Fitting an antibody to a putative bacterial pterin-4-alpha-carbinolamine dehydratase

A protein surface rich in glutamate and lysine is well served by water, and a binder must make up for the hydration it strips away. That is the problem posed by this site, formed largely of helices and loops, on a putative bacterial pterin-4-alpha-carbinolamine dehydratase. The binder is an antibody Fv with a heavy chain (HC) and a light chain (LC).

Target sequence: MLKIWSKKQVERKKLTSEEIEHGLGEVTGWESQDDHLKKKFTFSDFAESLAFINKIGDISEASDHHPDITFGWGYAEIAITTHDKGGITAKDFELAGKIDSITAD

Starting antibody: VH: QVQLVQSGAEVKKPGSSVKVSCKASGYTLPFLRINWVRQAPGQGLEYLGIIMFNWGYANYNEKFKGRVTITADKSTSTAYMELSSLRSEDTAVYYCARWNDSSKPTPEDDDVWGQGTMVTVSS VL: DVVMTQSPLSLPVTLGQPASISCRSSQSFLRSYGSNLLYWFQQRPGQSPRRLIYQVSNRASGVPDRFSGSGSGTDFTLKISRVEAEDVGVYYCMQAAHFPITFGQGTKLEIK

The predicted pose of the binder on its target:
């Protein structure tokens, strides 16, 4: 059923596989794996990786929704899920979209 | 399937502003992204920016240095692109577009482009 | 900004013959695990652009299998195995690996 999405329906409800497939179309380069949205970013050095994950930190705090982050020299691996729902929700896609919009200064 | 209908053509004078609307229909999920692209007559494509429709988060091509503002009104399902301090070089067709970036796009969930809005800047 | 450079800019082709369009980026796309955010668009005369190839090599829905994309890093190619009359138009590569999204200059394909 394709009804007009209301603000109240954009909540921390676990999404179906069909809903996840539609959501993957609205973010760039993310994959669904093990009930997580995952994406890896690469950079030229550690300083760029650190700067990037600090921007994610700011976004995550402002959104009150936090990813798992693994980073090192020249990379950051981001994994997003809603732990208390046991899967991917609209909040995870919202965060993924905001992360996609981070630009280098 | 999402459909995008844009506002009509506009003729503007240099130094003024234009605000192009893009109304989305058939929209069912809170994840819609709208891209804005322009094309000057006989020229290539140029990216303006993007908005995450339902939460209003936008990002802009720095080439326009604050002249572009992209917004959304969820109550009317409409995205807007406003370009200020218009110059003759801003004469173009302006498109809004939804691009499906999933690994398995289907005909039912394919890319959608608005019909385009011609903006002519002339004195 | 990432500059996308297409070659050739004008491509006259005989019906039934192959065509190849090159797109080179000023920065490498080896940014994301398993992700290559390079796209090809087709714009027929008087129409809005349409996406032909997404993520380097995947054909969009309804795109004939005579179209193929390839490449990695900084060098990408669109090939048409046998050009048909309906293939006339301008072809653009587009990168989304780095913000802002940028397009190549376009390649005008014509039947000679």
């Amino acid at each position: 059923m394709l009804k007009i999405w209301s603000k109240k329906q954009v909540e921390r409800k676990k999404l179906t596989s069909e809903e996840i497939e539609h959501g993957l179309g609205e973010v760039t380069g993310w994959e669904s794996q093990d009930d997580h949205l995952k994406k890896k970013f690469t950079f030229s050095d550690f300083a760029e990786s650190l700067a990037f994950i600090n921007k994610i930190g700011d976004i995550s705090e402002a959104s009150d929704h936090h990813p798992d982050i693994t980073f090192g020299w020249g990379y950051a691996e981001i994994a997003i899920t809603t732990h208390d729902k046991g899967g991917i929700t609209a909040k995870d896609f919202e965060l993924a979209g905001k992360i996609d919009s981070i630009t280098a200064d | 399937q999402v459909q995008l209908v844009q506002s009509g053509a506009e003729v503007k004078k240099p130094g003024s502003s234009v605000k192009v609307s893009c109304k989305a229909s058939g929209y069912t999920l809170p994840f819609l992204r709208i891209n804005w692209v322009r094309q000057a007559p006989g020229q290539g494509l140029e990216y303006l920016g993007i908005i995450m429709f339902n939460w209003g988060y936008a990002n802009y091509n720095e080439k326009f240095k604050g002249r572009v503002t992209i917004t959304a009104d969820k109550s009317t399902s409409t995205a807007y692109m406003e370009l200020s301090s218009l110059r003759s070089e801003d004469t173009a067709v302006y498109y809004c577009a939804r691009w499906n970036d999933s690994s398995k796009p289907t005909p039912e969930d394919d890319d959608v482009w608005g019909q385009g809005t011609m903006v002519t800047v002339s004195s | 900004d990432v500059v996308m450079t297409q070659s050739p800019l004008s491509l006259p082709v005989t019906l039934g013959q192959p065509a190849s369009i090159s797109c080179r980026s000023s920065q490498s796309f080896l940014r994301s695990y398993g992700s290559n955010l390079l796209y090809w668009f087709q714009q027929r005369p008087g129409q809005s652009p349409r996406r032909l190839i997404y993520q380097v090599s995947n054909r969009a829905s309804g795109v004939p299998d005579r179209f193929s994309g390839s490449g990695s890093g900084t060098d990408f190619t669109l090939k048409i195995s046998r050009v048909e009359a309906e293939d006339v138009g301008v072809y653009y590569c587009m990168q989304a690996a780095h913000f802002p999204i940028t397009f190549g200059q376009g390649t005008k394909l014509e039947i000679k």

Numbering runs sequentially along each chain and follows no antibody scheme. Antibody residues carry HC or LC, and residues without a prefix belong to the target. The structures and the direction of each change in binding are computed predictions, unconfirmed by measurement. Each design is made from the best design so far and compared with it, and its replacements are carried forward only where stated.

1. What does HC R33N + HC R98Y + HC K104H do to the starting antibody? Predicted affinity decreases sharply. HC R33 hydrogen-bonds to E26 and T28, HC R98 forms a salt bridge with E26, and HC K104 only grazes E21. The variant cannot be placed reliably on the target. Removing two positive charges around E26 is a plausible cause, though no replacement is tested alone.

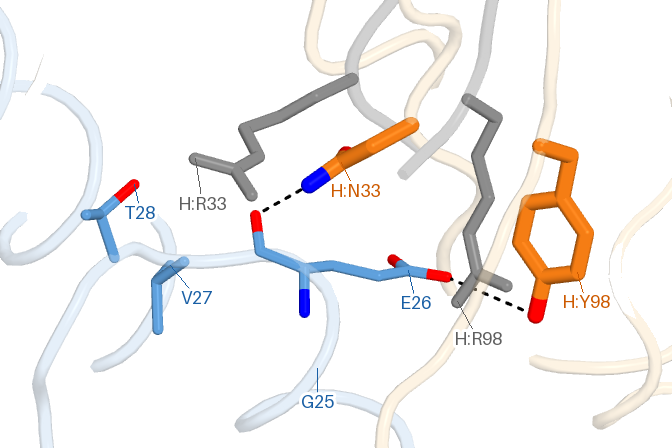
HC R33N and HC R98Y near E26 and T28, with old side chains in gray, new ones in orange and target residues in blue. Each close-up shows one of several predicted models, with close polar atoms joined by dashes; a bond that most other predictions lack is treated as absent in the text.

2. How does HC P30S, in CDR-H1, fare? It is expected to reduce affinity. The proline ring rests against W5 and V10, whereas the serine version has no dependable bound structure. A small polar side chain probably makes a poor partner for these nonpolar neighbors.

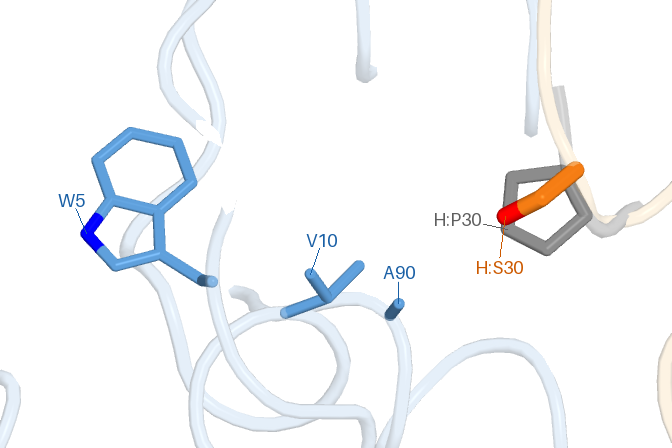
HC P30S beside W5, V10 and A90.

3. What follows from HC M52L in CDR-H2? Predicted binding is greatly improved, and this becomes the best design so far. Methionine lies against G97, while leucine reaches K98 as well. The antibody shifts, bringing LC F99 onto S101 and taking HC Y57 off S101 and HC S102 off L24. Glycine leaves an open patch on a helix, which the branched, less flexible leucine may cover more snugly.

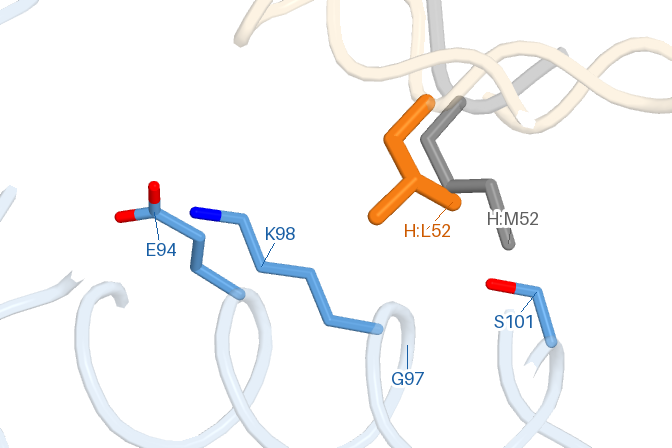
HC M52L with E94, G97, K98 and S101.

4. What happens when HC T28F adds a ring to CDR-H1? This design is expected to be a much weaker binder. The threonine has no lasting contact, and the phenylalanine only brushes the stretch from L2 to W5. HC S102 regains L24, but HC F31 loses L15 and HC W55 loses F93. In this setting, the ring seems to disturb its neighbors' packing for little return.

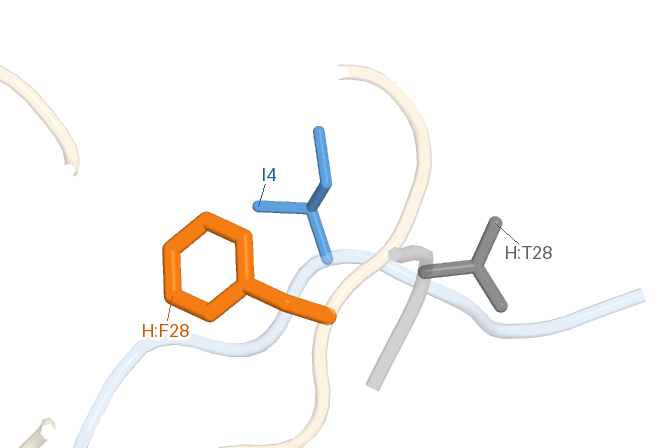
HC T28F near I4.

5. And the aromatic combination HC T28Y + HC W55Y + HC Y57W? Predicted affinity decreases. In a shifted complex, HC Y28 meets H22 and HC W57 touches S101 as well as K98. HC Y55 hydrogen-bonds to the A90 backbone but lacks the tryptophan's packing against A90 and F93 and its hydrogen bonds to E11 and E94. HC L52 also leaves K98. These losses may outweigh the gains.

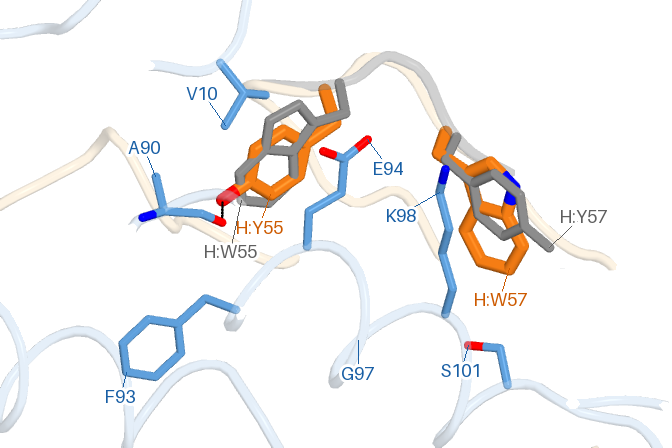
HC W55Y and HC Y57W along A90, F93, E94, K98 and S101.

6. What comes of HC L52S + HC D101L + LC S32W? Predicted binding is greatly reduced, and no trustworthy complex emerges. Beforehand, HC L52 covers G97 and K98, HC D101 pairs its backbone with that of G25, and LC S32 skims G29, K39 and K40. Losing the leucine's nonpolar cover is a reasonable suspect, but the three effects cannot be separated.

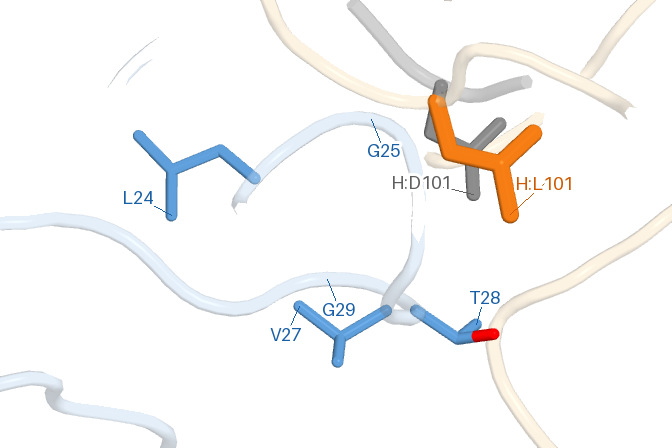
HC D101L near G25, T28 and G29.

7. Does HC W99L in CDR-H3 make a difference? It is expected to reduce affinity. The tryptophan makes only glancing contact with G25, and the leucine makes none that persists. Contacts explain little here, although the large ring might support the shape of its loop.

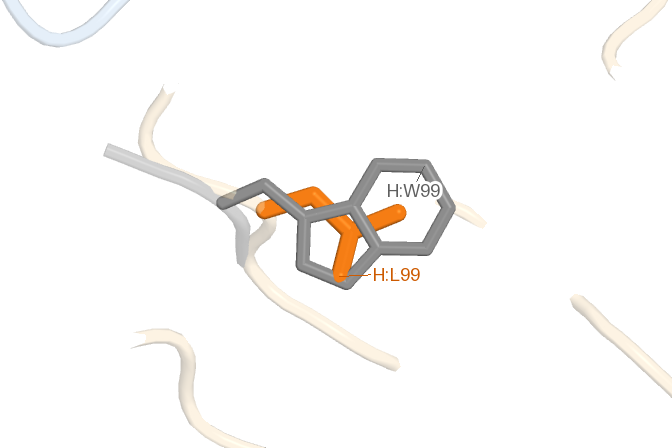
HC W99L, with no target residue close enough to be drawn.

8. How does the antibody respond to HC F31T + LC A96Q + LC F99T? Predicted affinity decreases steeply. HC F31 sits among L15, G23, E26, A90 and F93, LC F99 lies against S101 and T103, and LC A96 hardly reaches T28. The variant's placement is uncertain. Threonine probably cannot fill the space left by a phenyl ring, though either site, or the new glutamine, could be responsible.

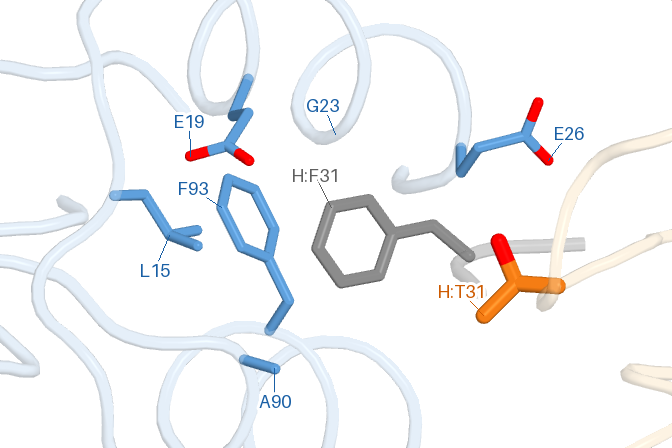
HC F31T among L15, G23, E26, A90 and F93.

9. What if HC Y57R puts a positive charge in CDR-H2? The result is expected to be a far weaker binder. Tyrosine leans on K98, but arginine finds no steady partner. As the antibody moves, HC F31 loses L15 and HC W55 loses A90 and F93. A ring can lie along the hydrocarbon stem of lysine, whereas arginine is probably repelled by its charged tip.

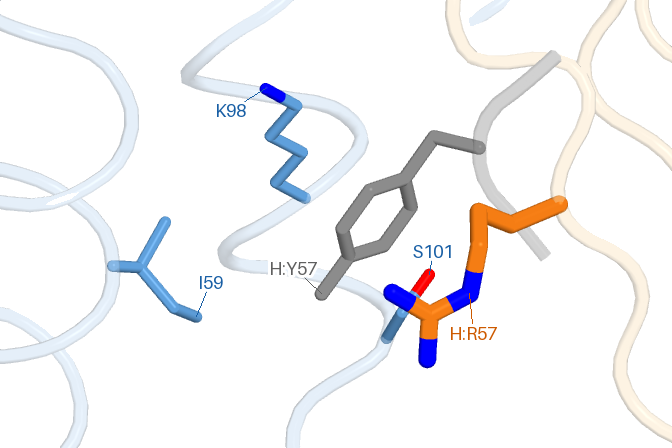
HC Y57R with I59, K98 and S101.

10. Where does HC L29F + LC S32T + LC F99L lead? Predicted binding is much reduced. Originally HC L29 touches E19 and H22, LC F99 touches S101 and T103, and LC S32 is peripheral. The new contacts cannot be modelled with confidence. Both exchanges between leucine and phenylalanine preserve hydrophobicity, so altered shape may be the difficulty, but no single site can be blamed.

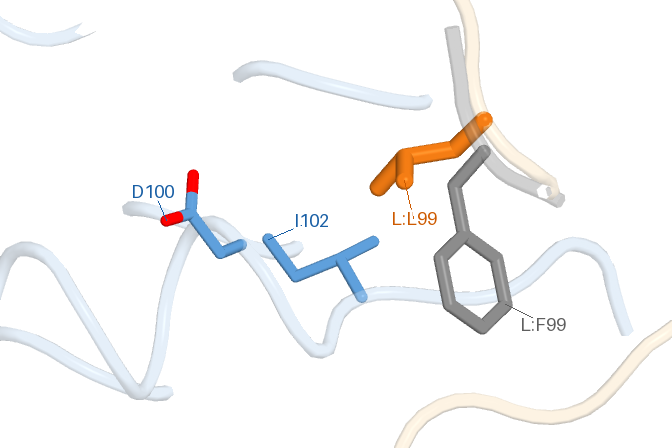
LC F99L near D100 and I102, with the old antibody laid onto the new pose.

11. What is the effect of HC Y27E in CDR-H1? Predicted affinity decreases. Neither side chain holds a contact with the target. Elsewhere, HC R98 gains packing against E26, while HC N100 leaves G25 and LC F99 leaves T103. The effect appears indirect, perhaps because the tyrosine helps organize its loop.

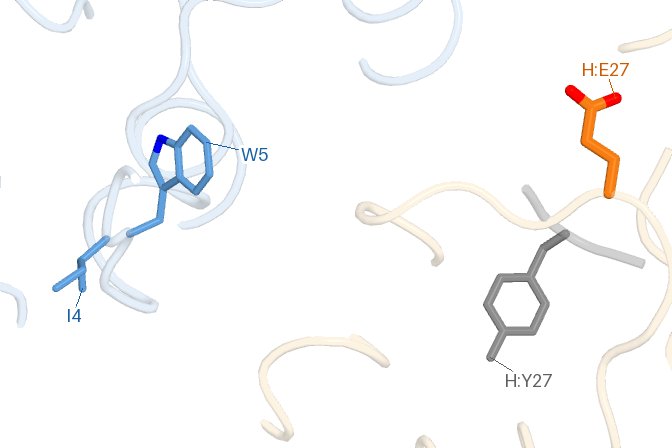
HC Y27E near I4 and W5.

12. How about HC N54Y in CDR-H2? It is expected to enhance affinity, and it joins HC M52L in the best design so far. Asparagine just brushes W5, whereas tyrosine both packs against E11 and hydrogen-bonds to it. HC W55 gains packing with E11 and K91, and LC L30 with T42, although some contacts with A90, F93 and T103 lapse. Tyrosine plausibly suits glutamate by offering a ring for its stem and a hydroxyl for its carboxylate.

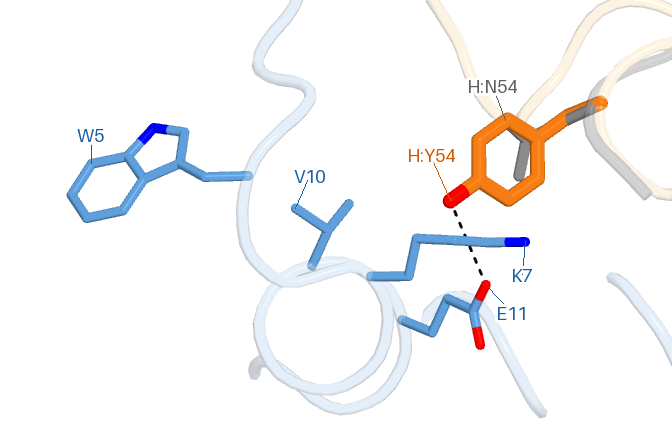
HC N54Y with W5, K7, V10 and E11.

13. What does HC S103I bring to CDR-H3? Predicted binding is greatly reduced. Serine has no stable contact, while isoleucine presses against G29, W30 and E31. At the same time, LC Y33 loses K39 and K40, and LC L37 loses G29. The added bulk seems to displace the light chain, so a new contact can cost more than it provides.

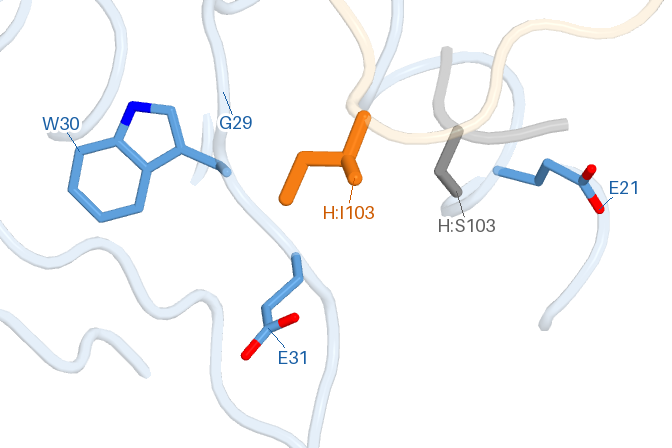
HC S103I beside E21, G29, W30 and E31.

14. What happens with HC L52D? It is expected to reduce affinity substantially. Leucine covers G97, but aspartate settles against nothing. The complex rearranges, separating HC Y54 from E11 and HC F31 from L15. A carboxylate is costly to bury and may be repelled by E94, which fits a preference for nonpolar side chains here.

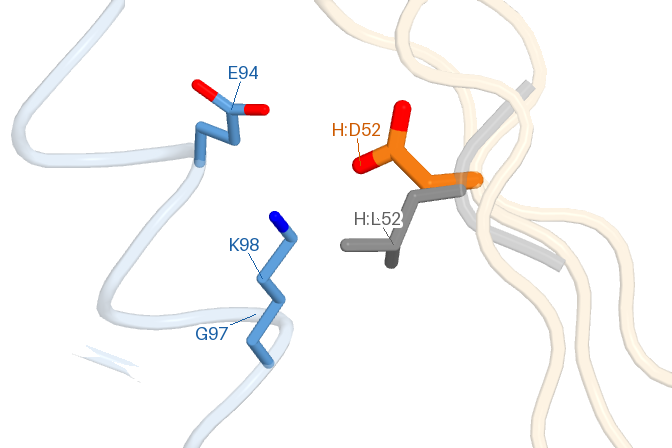
HC L52D with E94, G97 and K98.

15. How does HC F31Y + LC L30H + LC G34N compare? It is expected to be a much weaker binder, and it yields no reliable bound arrangement. Before the change, HC F31 nestles among L15, G23, E26 and F93, LC L30 rests on T42, and LC G34 grazes E31. An added hydroxyl may crowd the phenylalanine's site, but the light-chain replacements could also contribute.

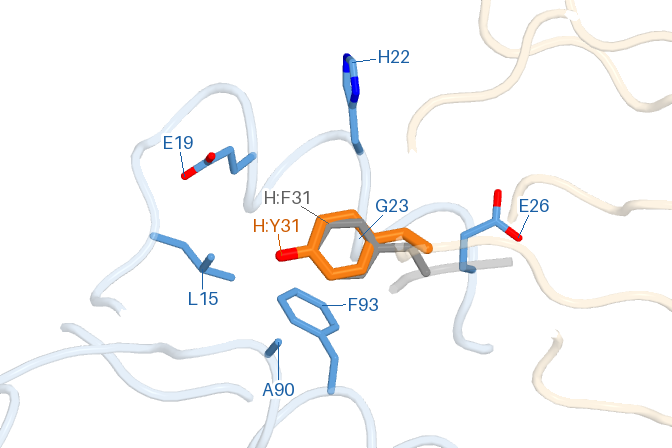
HC F31Y among L15, H22, G23, E26 and F93.

16. What results from HC R33T + HC Y57W + HC E108H? Predicted affinity decreases. HC T33 preserves the hydrogen bonds with E26 but lacks the arginine's contacts with V27 and T28. HC W57 keeps K98 and adds S101, and HC position 108 engages nothing in either form. HC D101 trades its hydrogen bond to T28 for one to G29, and LC L30 leaves T42. A looser hold around T28 is one possible explanation.

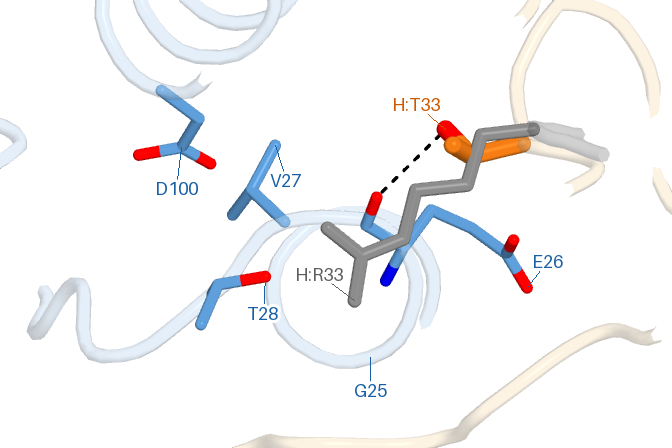
HC R33T near E26, V27 and T28.

17. What about HC T28F + HC P30I + HC D101F? Predicted binding is improved, and all three replacements enter the best design so far. HC F28 lies across E18, E19 and H22, where threonine had no steady contact. HC I30 packs against E11 and A90, while proline only grazed A90. HC F101 retains the backbone bond to G25 and the packing against T28, although it and HC R33 no longer hydrogen-bond to T28. The credit belongs to the set. HC T28F alone fares badly in design 4, so its value probably depends on the surrounding residues.

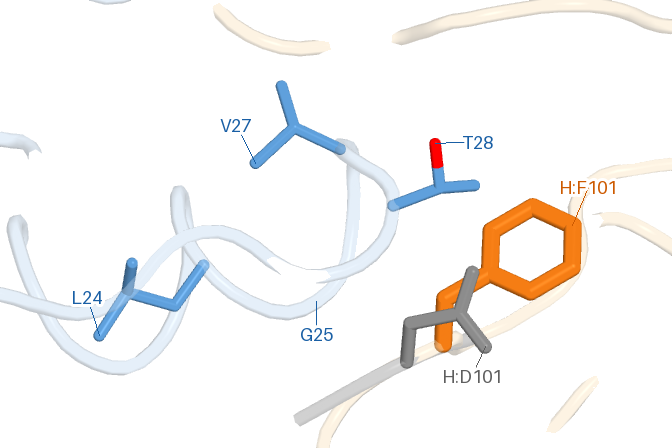
HC D101F with L24, G25, V27 and T28.

18. What changes with HC F28Y + HC F31L + LC Y33G? Predicted binding is essentially unchanged, and the replacements are not kept. HC Y28 hydrogen-bonds to E18 and still covers E19 and H22. HC L31 retains H22, A90 and F93 but gives up L15, E19, G23 and E26, while HC I30 gains V10. LC G33 loses packing against K40 yet keeps the backbone hydrogen bond, which needs no side chain. Gains and losses may cancel.

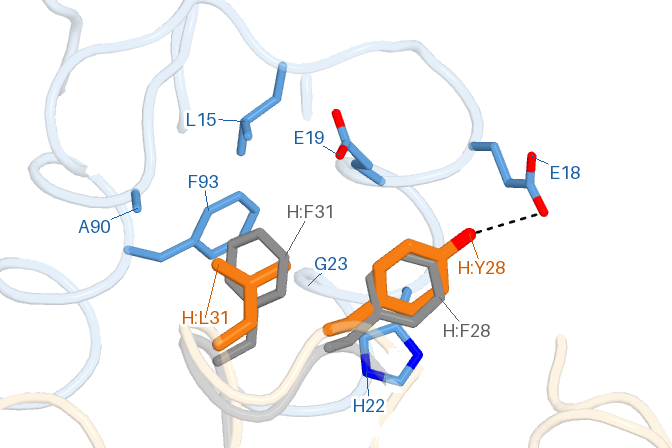
HC F31L and HC F28Y with L15, E18, E19, H22, A90 and F93.

The best design overall is design 17, which carries HC T28F + HC P30I + HC M52L + HC N54Y + HC D101F and is expected to be a much stronger binder than the starting antibody.

Final sequence: VH: QVQLVQSGAEVKKPGSSVKVSCKASGYFLIFLRINWVRQAPGQGLEYLGIILFYWGYANYNEKFKGRVTITADKSTSTAYMELSSLRSEDTAVYYCARWNFSSKPTPEDDDVWGQGTMVTVSS VL: DVVMTQSPLSLPVTLGQPASISCRSSQSFLRSYGSNLLYWFQQRPGQSPRRLIYQVSNRASGVPDRFSGSGSGTDFTLKISRVEAEDVGVYYCMQAAHFPITFGQGTKLEIK

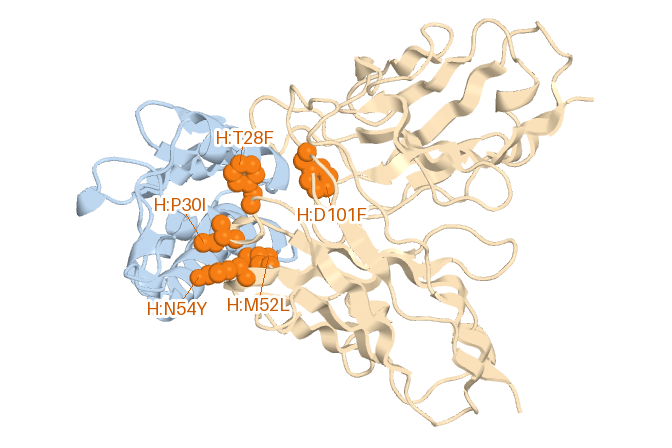
The whole final complex, with the target in pale blue, the antibody in pale orange and the side chains that differ from the start as orange spheres.

The predictions favor nonpolar and aromatic side chains laid against the target's helices. The clearest evidence is for leucine at HC 52, over G97, and tyrosine at HC 54, against E11, since each is tested alone. HC W55 and HC Y57 extend that surface across A90, K91, E94 and K98. In CDR-H1, HC F31 occupies the patch around L15, A90 and F93, where leucine is tolerated in one combination. HC F28 and HC I30 add packing and are favored as a set with HC F101.

Polar contacts complete the modelled interface. The arginines HC R33 and HC R98 engage E26, and backbone hydrogen bonds join CDR-H3 to G25 and CDR-L1 to K40 and T42. Nearby, LC F99 supplies a ring against S101.

The predictions argue against serine at HC 30, a negative charge at HC 52, a positive charge at HC 57 facing K98, and bulk like that of isoleucine at HC 103. They also favor keeping HC Y27 and HC W99, aromatic residues that seem to matter despite having little or no contact with the target.